The site on this BON domain-containing protein from Sinorhizobium posed a mixed chemical problem. Its largely helical surface offered small side chains (serines, alanines and a cysteine) alongside a few larger hydrophobic ones and scattered charges. A binder had to cover the nonpolar parts while accommodating the polar groups among them.

Target sequence: MILVTHDPSRQNCQGSDSASLIASVRCAIASEVPFDVTNLSYRVLGDSIVIEGNVVKRSDAELIHRIAEDIAGQGRVIMRVGGINH

Starting binder: SSEEEEAISEEEERRLIRVAARIIRELLKNPNAARGNPLYRLIDYGLRKEGVDAPKDAGKISEAEIRKLARKIFKRFKKTKEFREMLRAELQ

In silico complex, binder last:
Amino acid sequence: MILVTHDPSRQNCQGSDSASLIASVRCAIASEVPFDVTNLSYRVLGDSIVIEGNVVKRSDAELIHRIAEDIAGQGRVIMRVGGINH
Amino acid sequence: SSEEEEAISEEEERRLIRVAARIIRELLKNPNAARGNPLYRLIDYGLRKEGVDAPKDAGKISEAEIRKLARKIFKRFKKTKEFREMLRAELQ
Repeated sequence: MILVTHDPSRQNCQGSDSASLIASVRCAIASEVPFDVTNLSYRVLGDSIVIEGNVVKRSDAELIHRIAEDIAGQGRVIMRVGGINH
Repeated sequence: SSEEEEAISEEEERRLIRVAARIIRELLKNPNAARGNPLYRLIDYGLRKEGVDAPKDAGKISEAEIRKLARKIFKRFKKTKEFREMLRAELQ
């Protein structure tokens, strides 16, 4: 039996790492934005984090996205955030 | 509400700041320490917000500066309960 090789990229999204990823992204957003983000929800989907909810401005959503990618990795953030006029 | 976010003793706060300082020191020694570790990525993000690029600034930051950075990063993120919990887990 050949031992399973460890692939660091695959291990980044395992269960306990998923909770820590959500916590770290949530922490960065909550700390860095000048607006209320308590209504956002966070879930892991495969190698990505999904952020859902509503924000007042499009620029707010863009800031959230940028911060989240800085933690989770580029291309690993799925924004499902609605705006003011929904 | 917001006061609940700071409901830890001064002694525990100092211990958590020391954990943050240790992680900063590890990031300065080993640029790969943040790979696959969300807490280390968060602290590395905090370093960048303070103008520190851990791989490039390694060896140029004094112990006193490391402790100051740890306090600043802790203050930046401490309102989030999960941040404190992640630091607590690193005490082990």

The starting binder, a 92-residue miniprotein, laid Pro38, Leu42 and Tyr45 of helix 2 across target residues including Ser20, Ser24, Ala28 and Ile71, while its Phe77, Thr80 and Phe83 gathered around target Cys27. Every structure and outcome here came from computational prediction and assessment of the interface, not from measurement. Each variant was made by editing the baseline, the best binder up to that point.

## Variant 1

With Arg48 to Trp and Phe77 to Tyr, the binder was predicted to grip the target less well. In helix 2, Arg48 had formed a salt bridge with target Asp70, whereas the neutral Trp found no steady partner. Tyr77, in helix 4, still packed on target Cys27 and Ser31. Either edit could have contributed.

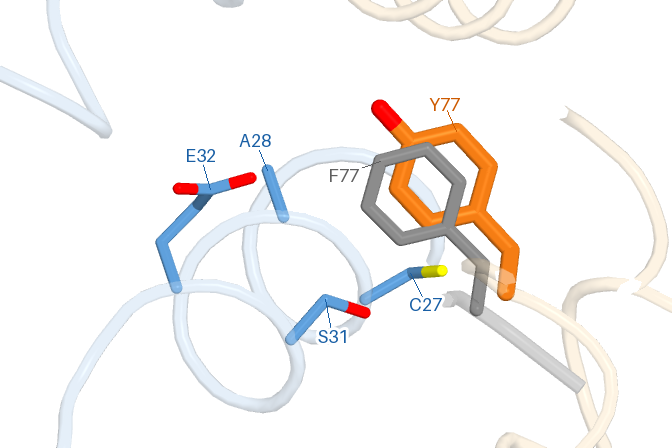
Phe77 to Tyr near target Cys27, Ser31 and Glu32, with the old side chain gray, the new one orange and target residues blue. In every panel, a dashed line is a polar contact in that particular model; the text counts only contacts that most of the models share.

## Variant 2

Under Glu82 to Met, predicted affinity rose sharply. In helix 5, Glu82 had packed on target Ala23 and paired with Arg26; Met packed on target Cys27 instead. The pose shifted, giving binder Gly36 and Asn37 backbone hydrogen bonds to target Asp17 and Ser20, while some helix 2 contacts lapsed. A flexible nonpolar chain, and the seating it allowed, apparently outweighed the salt bridge. This became the baseline.

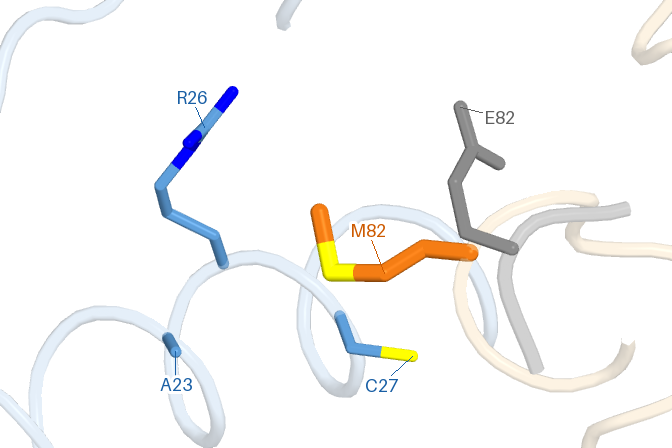
Glu82 to Met near target Ala23, Arg26 and Cys27, with the old binder laid onto the new pose.

## Variant 3

As a result of Phe83 to Tyr, predicted affinity decreased. Both rings only grazed target Cys27 from helix 5, but the pose moved and the backbone bonds to target Asp17 and Ser20 disappeared. The added hydroxyl may have disturbed the binder's seating indirectly.

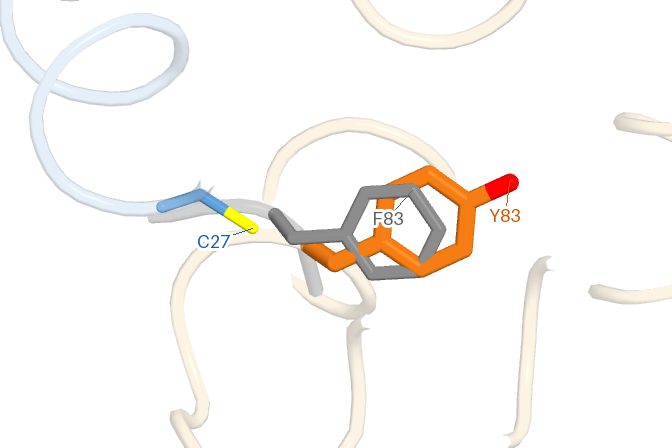
Phe83 to Tyr beside target Cys27, with the old binder laid onto the new pose.

## Variant 4

Against the baseline, Thr80 to Leu was predicted to bind far worse. This loop threonine had hydrogen-bonded to target Ser31. Leu packed on target Cys27 and Ser31 instead, while binder Pro38 and Tyr45 lost hydrogen bonds to target Ser24 and Glu32. The larger side chain may have fitted poorly between the proteins.

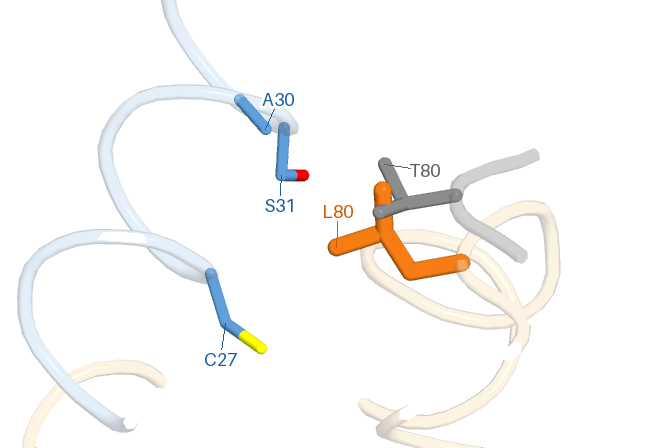
Thr80 to Leu near target Cys27, Ala30 and Ser31.

## Variant 5

Arg76 to Asn with Phe83 to Tyr was a large predicted regression from the baseline. Arg76, in helix 4, had packed on target Glu32 and formed a salt bridge with it; the short, neutral Asn merely brushed target Ser31. Tyr83 had been unfavorable alone, but the steeper fall suggested that losing Arg76 added to the cost.

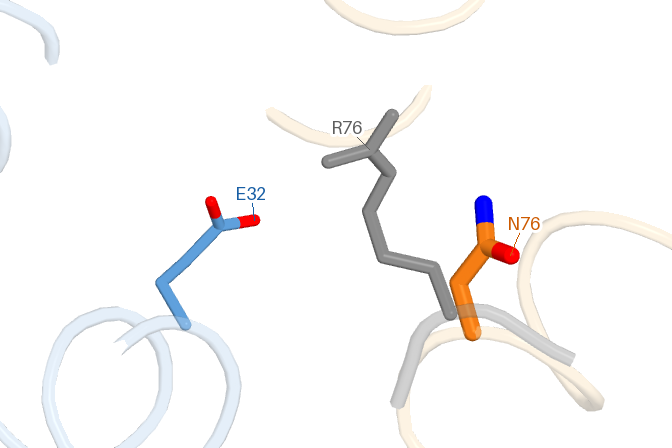
Arg76 to Asn beside target Glu32.

## Variant 6

As far as predicted binding went, Pro38 to Ala with Thr80 to Val was neutral. Ala38 kept only the proline's packing on target Ser20. Val80 exchanged the hydrogen bond for packing on target Cys27, Ala30 and Ser31. Valine is close to threonine in size, perhaps why it was tolerated where leucine was not, although the two edits could have offset each other. Neither was kept.

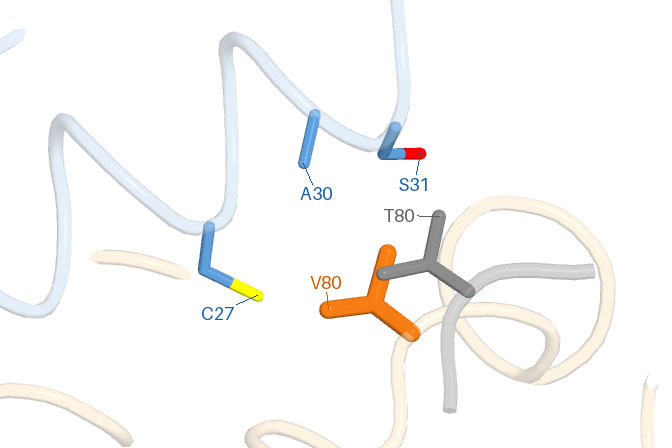
Thr80 to Val near target Cys27, Ala30 and Ser31.

## Variant 7

With Asn37 to Gln and Pro38 to Met, the modelled grip was much weaker. Both lost backbone hydrogen bonds, the loop residue 37 to target Ser20 and residue 38 to target Ser24, though Met packed on Ser20, Ala23 and Ser24. Longer chains may have hindered a close approach, but their effects could not be separated.

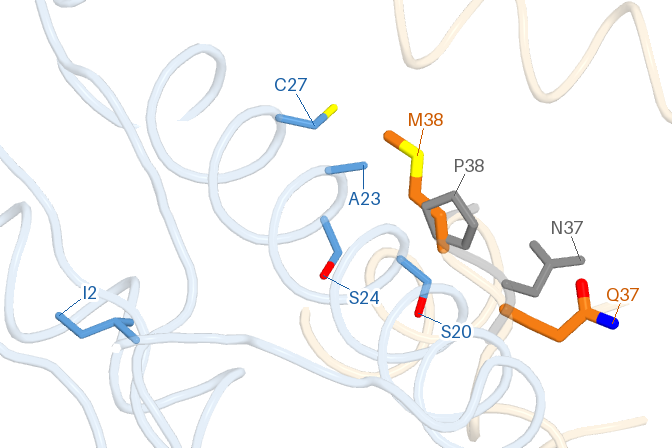
Asn37 to Gln and Pro38 to Met near target Ser20, Ala23 and Ser24.

## Variant 8

Under Lys49 to Asn, predicted affinity dropped steeply. The helix 2 lysine had only skimmed target Glu32 and Asp70. Asn hydrogen-bonded to target Ser59, but binder Arg76 stopped packing on Glu32. Positive charge near those acids probably mattered more than the light contact implied.

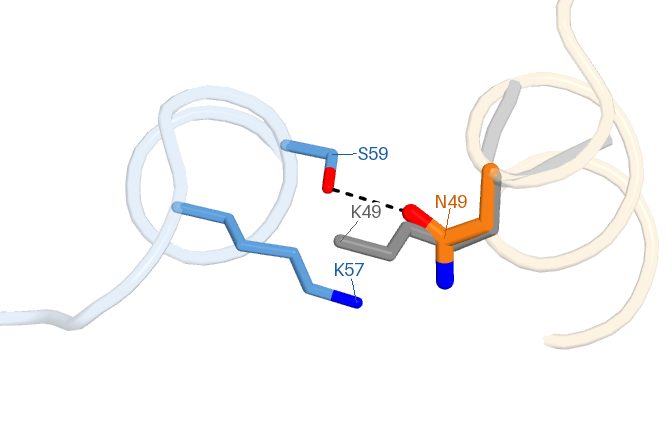
Lys49 to Asn near target Lys57 and Ser59, with the old binder laid onto the new pose.

## Variant 9

After Arg35 to Phe, predicted affinity held. The loop arginine had scarcely reached target Asp17, and the ring packed against it, while binder Pro38 lost its backbone bond to target Ser24. An aromatic ring presumably had little to gain from a carboxylate, and the baseline stood.

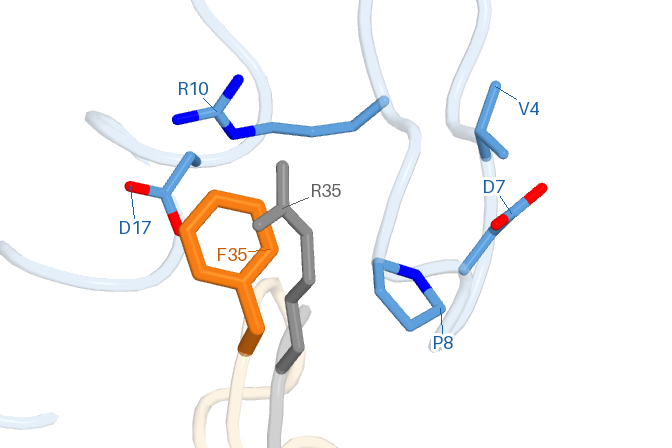
Arg35 to Phe near target Val4, Pro8 and Asp17.

## Variant 10

Compared with the baseline, Met82 to Arg was computed to bind worse. Packing on target Cys27 gave way to packing on target Arg26, which brought positive charges together. Repulsion and the lost nonpolar contact were both plausible costs.

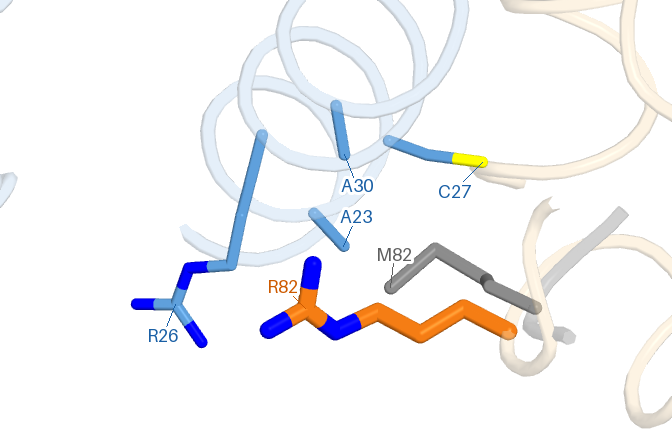
Met82 to Arg near target Ala23, Arg26 and Cys27.

## Variant 11

Arg14 to Glu with Met82 to Glu marked a large predicted step back. Position 14, in helix 1, had no steady target contact in either form. Glu82 recovered its salt bridge with target Arg26, but the pose shifted and the backbone bonds to target Asp17 and Ser20 went. This mirrored variant 2, suggesting that position 82 was mainly responsible.

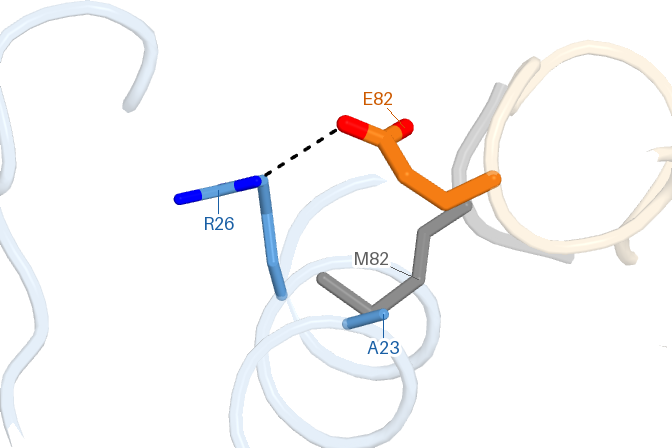
Met82 to Glu near target Ala23 and Arg26, with the old binder laid onto the new pose.

## Variant 12

For predicted binding, Met86 to Asn was strongly detrimental. Met86, in helix 5, had made only glancing contact with target Cys27, and Asn made no steady contact. Yet hydrogen bonds to target Ser24, Ser31 and Glu32 vanished elsewhere. The methionine may have supported the binder's own packing, a role that a short polar residue would fill poorly.

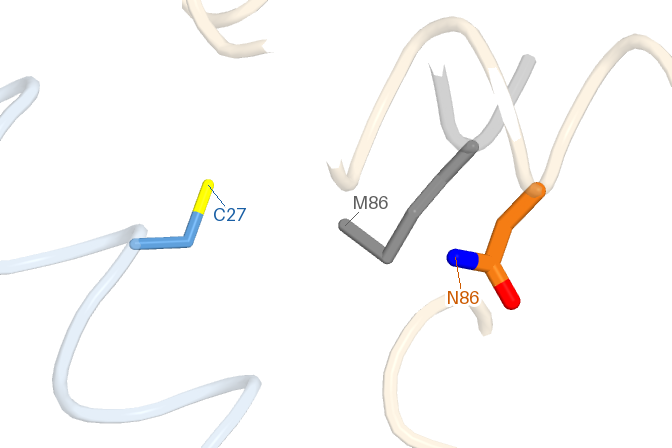
Met86 to Asn near target Cys27.

## Variant 13

With Tyr45 to Phe and Phe77 to Gln, the predicted grip was far poorer. Tyr45 had packed on target Ala28, Glu32, Asp70 and Ile71 and hydrogen-bonded to Glu32, while Phe77 had rested on target Ser31. The variant could not be placed reliably on the target, so the costs of the missing hydroxyl and the missing ring remained unresolved.

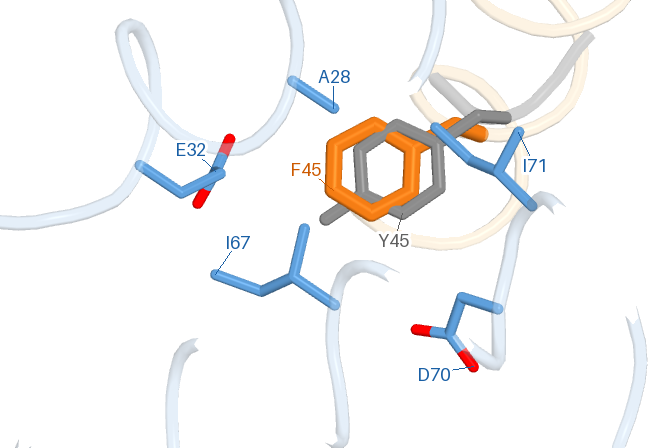
Tyr45 to Phe with target Ala28, Glu32, Asp70 and Ile71.

## Variant 14

Under Arg35 to Gln, predicted affinity stayed level. Like arginine, Gln lay just within reach of target Asp17. Charged, aromatic and neutral polar side chains had now fared alike here, suggesting a permissive position. Arg35 was retained.

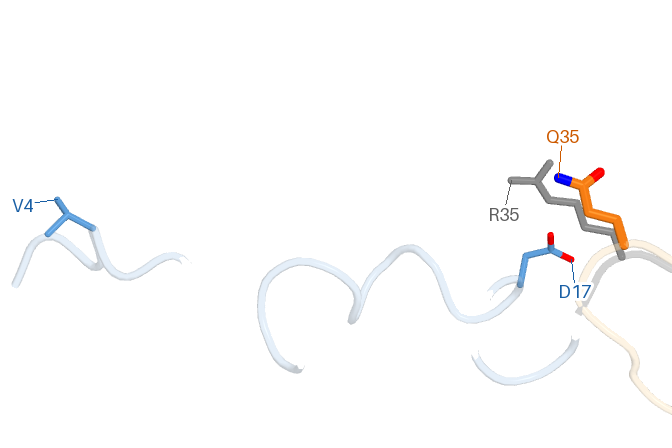
Arg35 to Gln near target Val4 and Asp17.

## Variant 15

As a result of Pro38 to Ala and Lys68 to Met, predicted affinity increased. Ala38 packed on target Ser20, Ala23 and Ser24, though without the proline's backbone bond to Ser24. Position 68, in helix 4, had no steady target contact before or after. A methyl group plausibly suited this patch of small residues, but the contacts did not explain the gain, and neither edit was tested alone. Both entered the baseline.

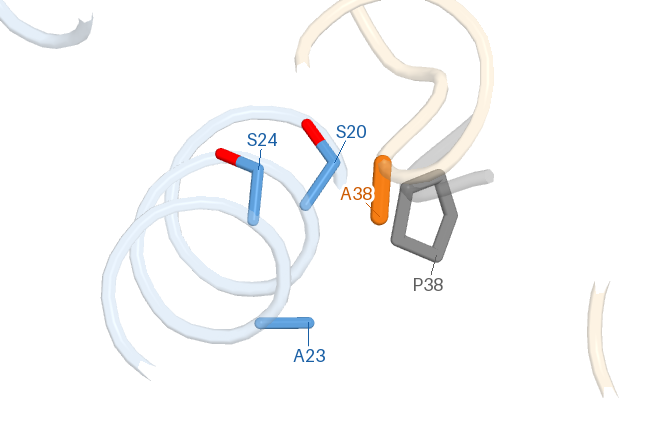
Pro38 to Ala against target Ser20, Ala23 and Ser24.

## Variant 16

Relative to the new baseline, Ala38 to Leu with Lys79 to Glu was predicted to bind far worse. Ala38 had sat against the target helix and the loop residue Lys79 against target Ser31; the variant had no trustworthy bound arrangement. Crowding at 38 would fit variant 7, but the charge reversal could also have been responsible.

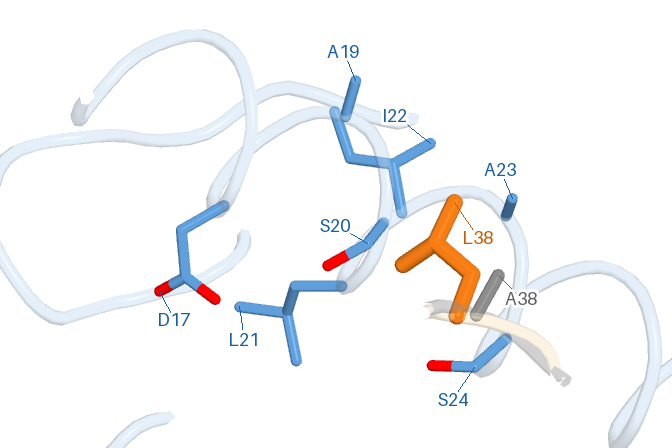
Ala38 to Leu near target Ser20, Ala23 and Ser24, with the variant laid onto the earlier design's pose.

## Variant 17

Lys49 to Ile was a predicted regression from the baseline. Here the lysine had formed a salt bridge with target Asp70, whereas Ile only brushed target Glu32. As with Asn, removing the positive charge beside these acids was the likely cost.

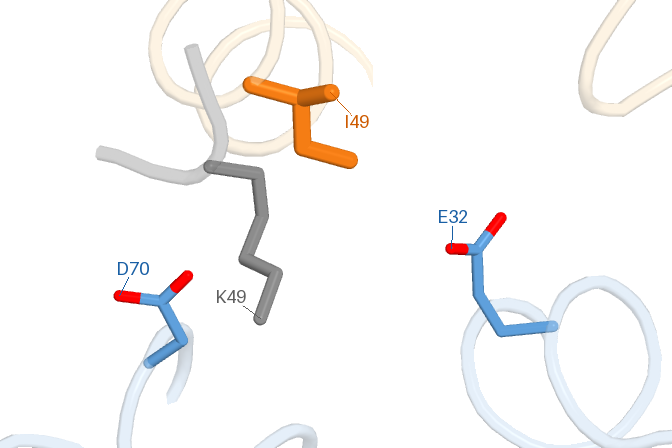
Lys49 to Ile near target Glu32 and Asp70.

## Variant 18

As far as modelled binding went, Phe77 to Tyr was very detrimental. The ring still packed on target Ser31 and its hydroxyl bonded to target Glu32, but binder Arg76 lost its packing on that glutamate. The new hydrogen bond may have disturbed a more valuable arrangement, and the same edit may have contributed to the decline in variant 1.

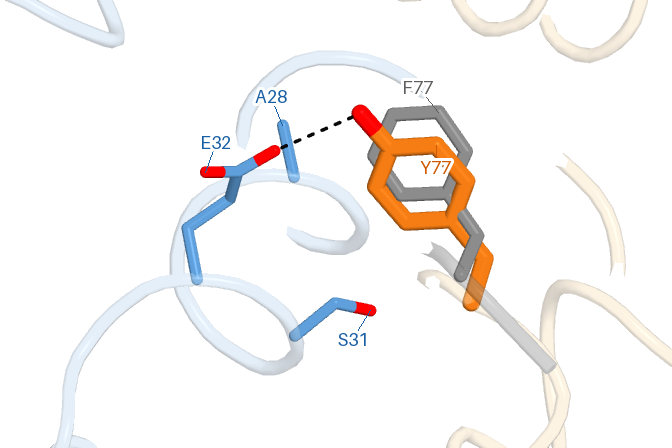
Phe77 to Tyr near target Ala28, Ser31 and Glu32.

## What the target wanted

The best design overall was variant 15, carrying Glu82 to Met, Pro38 to Ala and Lys68 to Met. It had a confidently modelled interface and was predicted to bind far better than the start.

Final binder: SSEEEEAISEEEERRLIRVAARIIRELLKNPNAARGNALYRLIDYGLRKEGVDAPKDAGKISEAEIRMLARKIFKRFKKTKMFREMLRAELQ

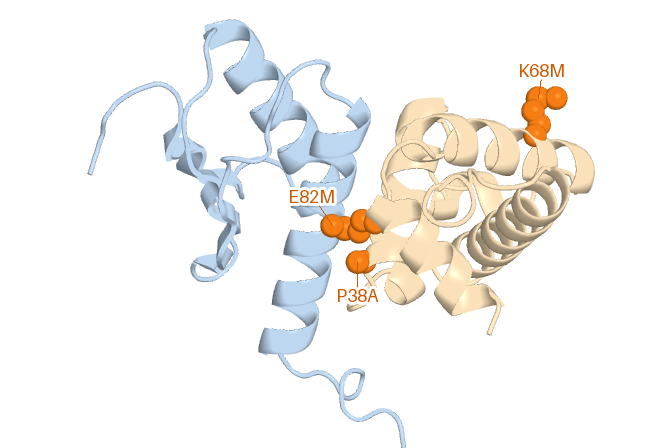
The final complex, with the target pale blue, the binder pale orange and side chains that differ from the start as orange spheres.

The predictions favored nonpolar cover around target Cys27, supplied by binder Leu42 and especially Met82, which did better than either charge tried in its place. They favored compact residues at binder positions 38 and 80, although 38 was never edited alone. On the acidic side, they favored binder Arg76 against target Glu32, and Lys49 and probably Arg48 beside target Asp70, with binder Tyr45 spanning both acids and target Ala28 and Ile71. Binder Gly36 and Arg41 held the other end at target Asp17, while neighboring position 35 tolerated varied chemistry.

The models argued against bulk at binder positions 38 and 80, loss of the positive charges facing the acids, hydroxyls on Phe77 or Phe83, and a short polar residue in place of Met86. A new hydrogen bond or salt bridge did not ensure better predicted binding when the surrounding contacts gave way.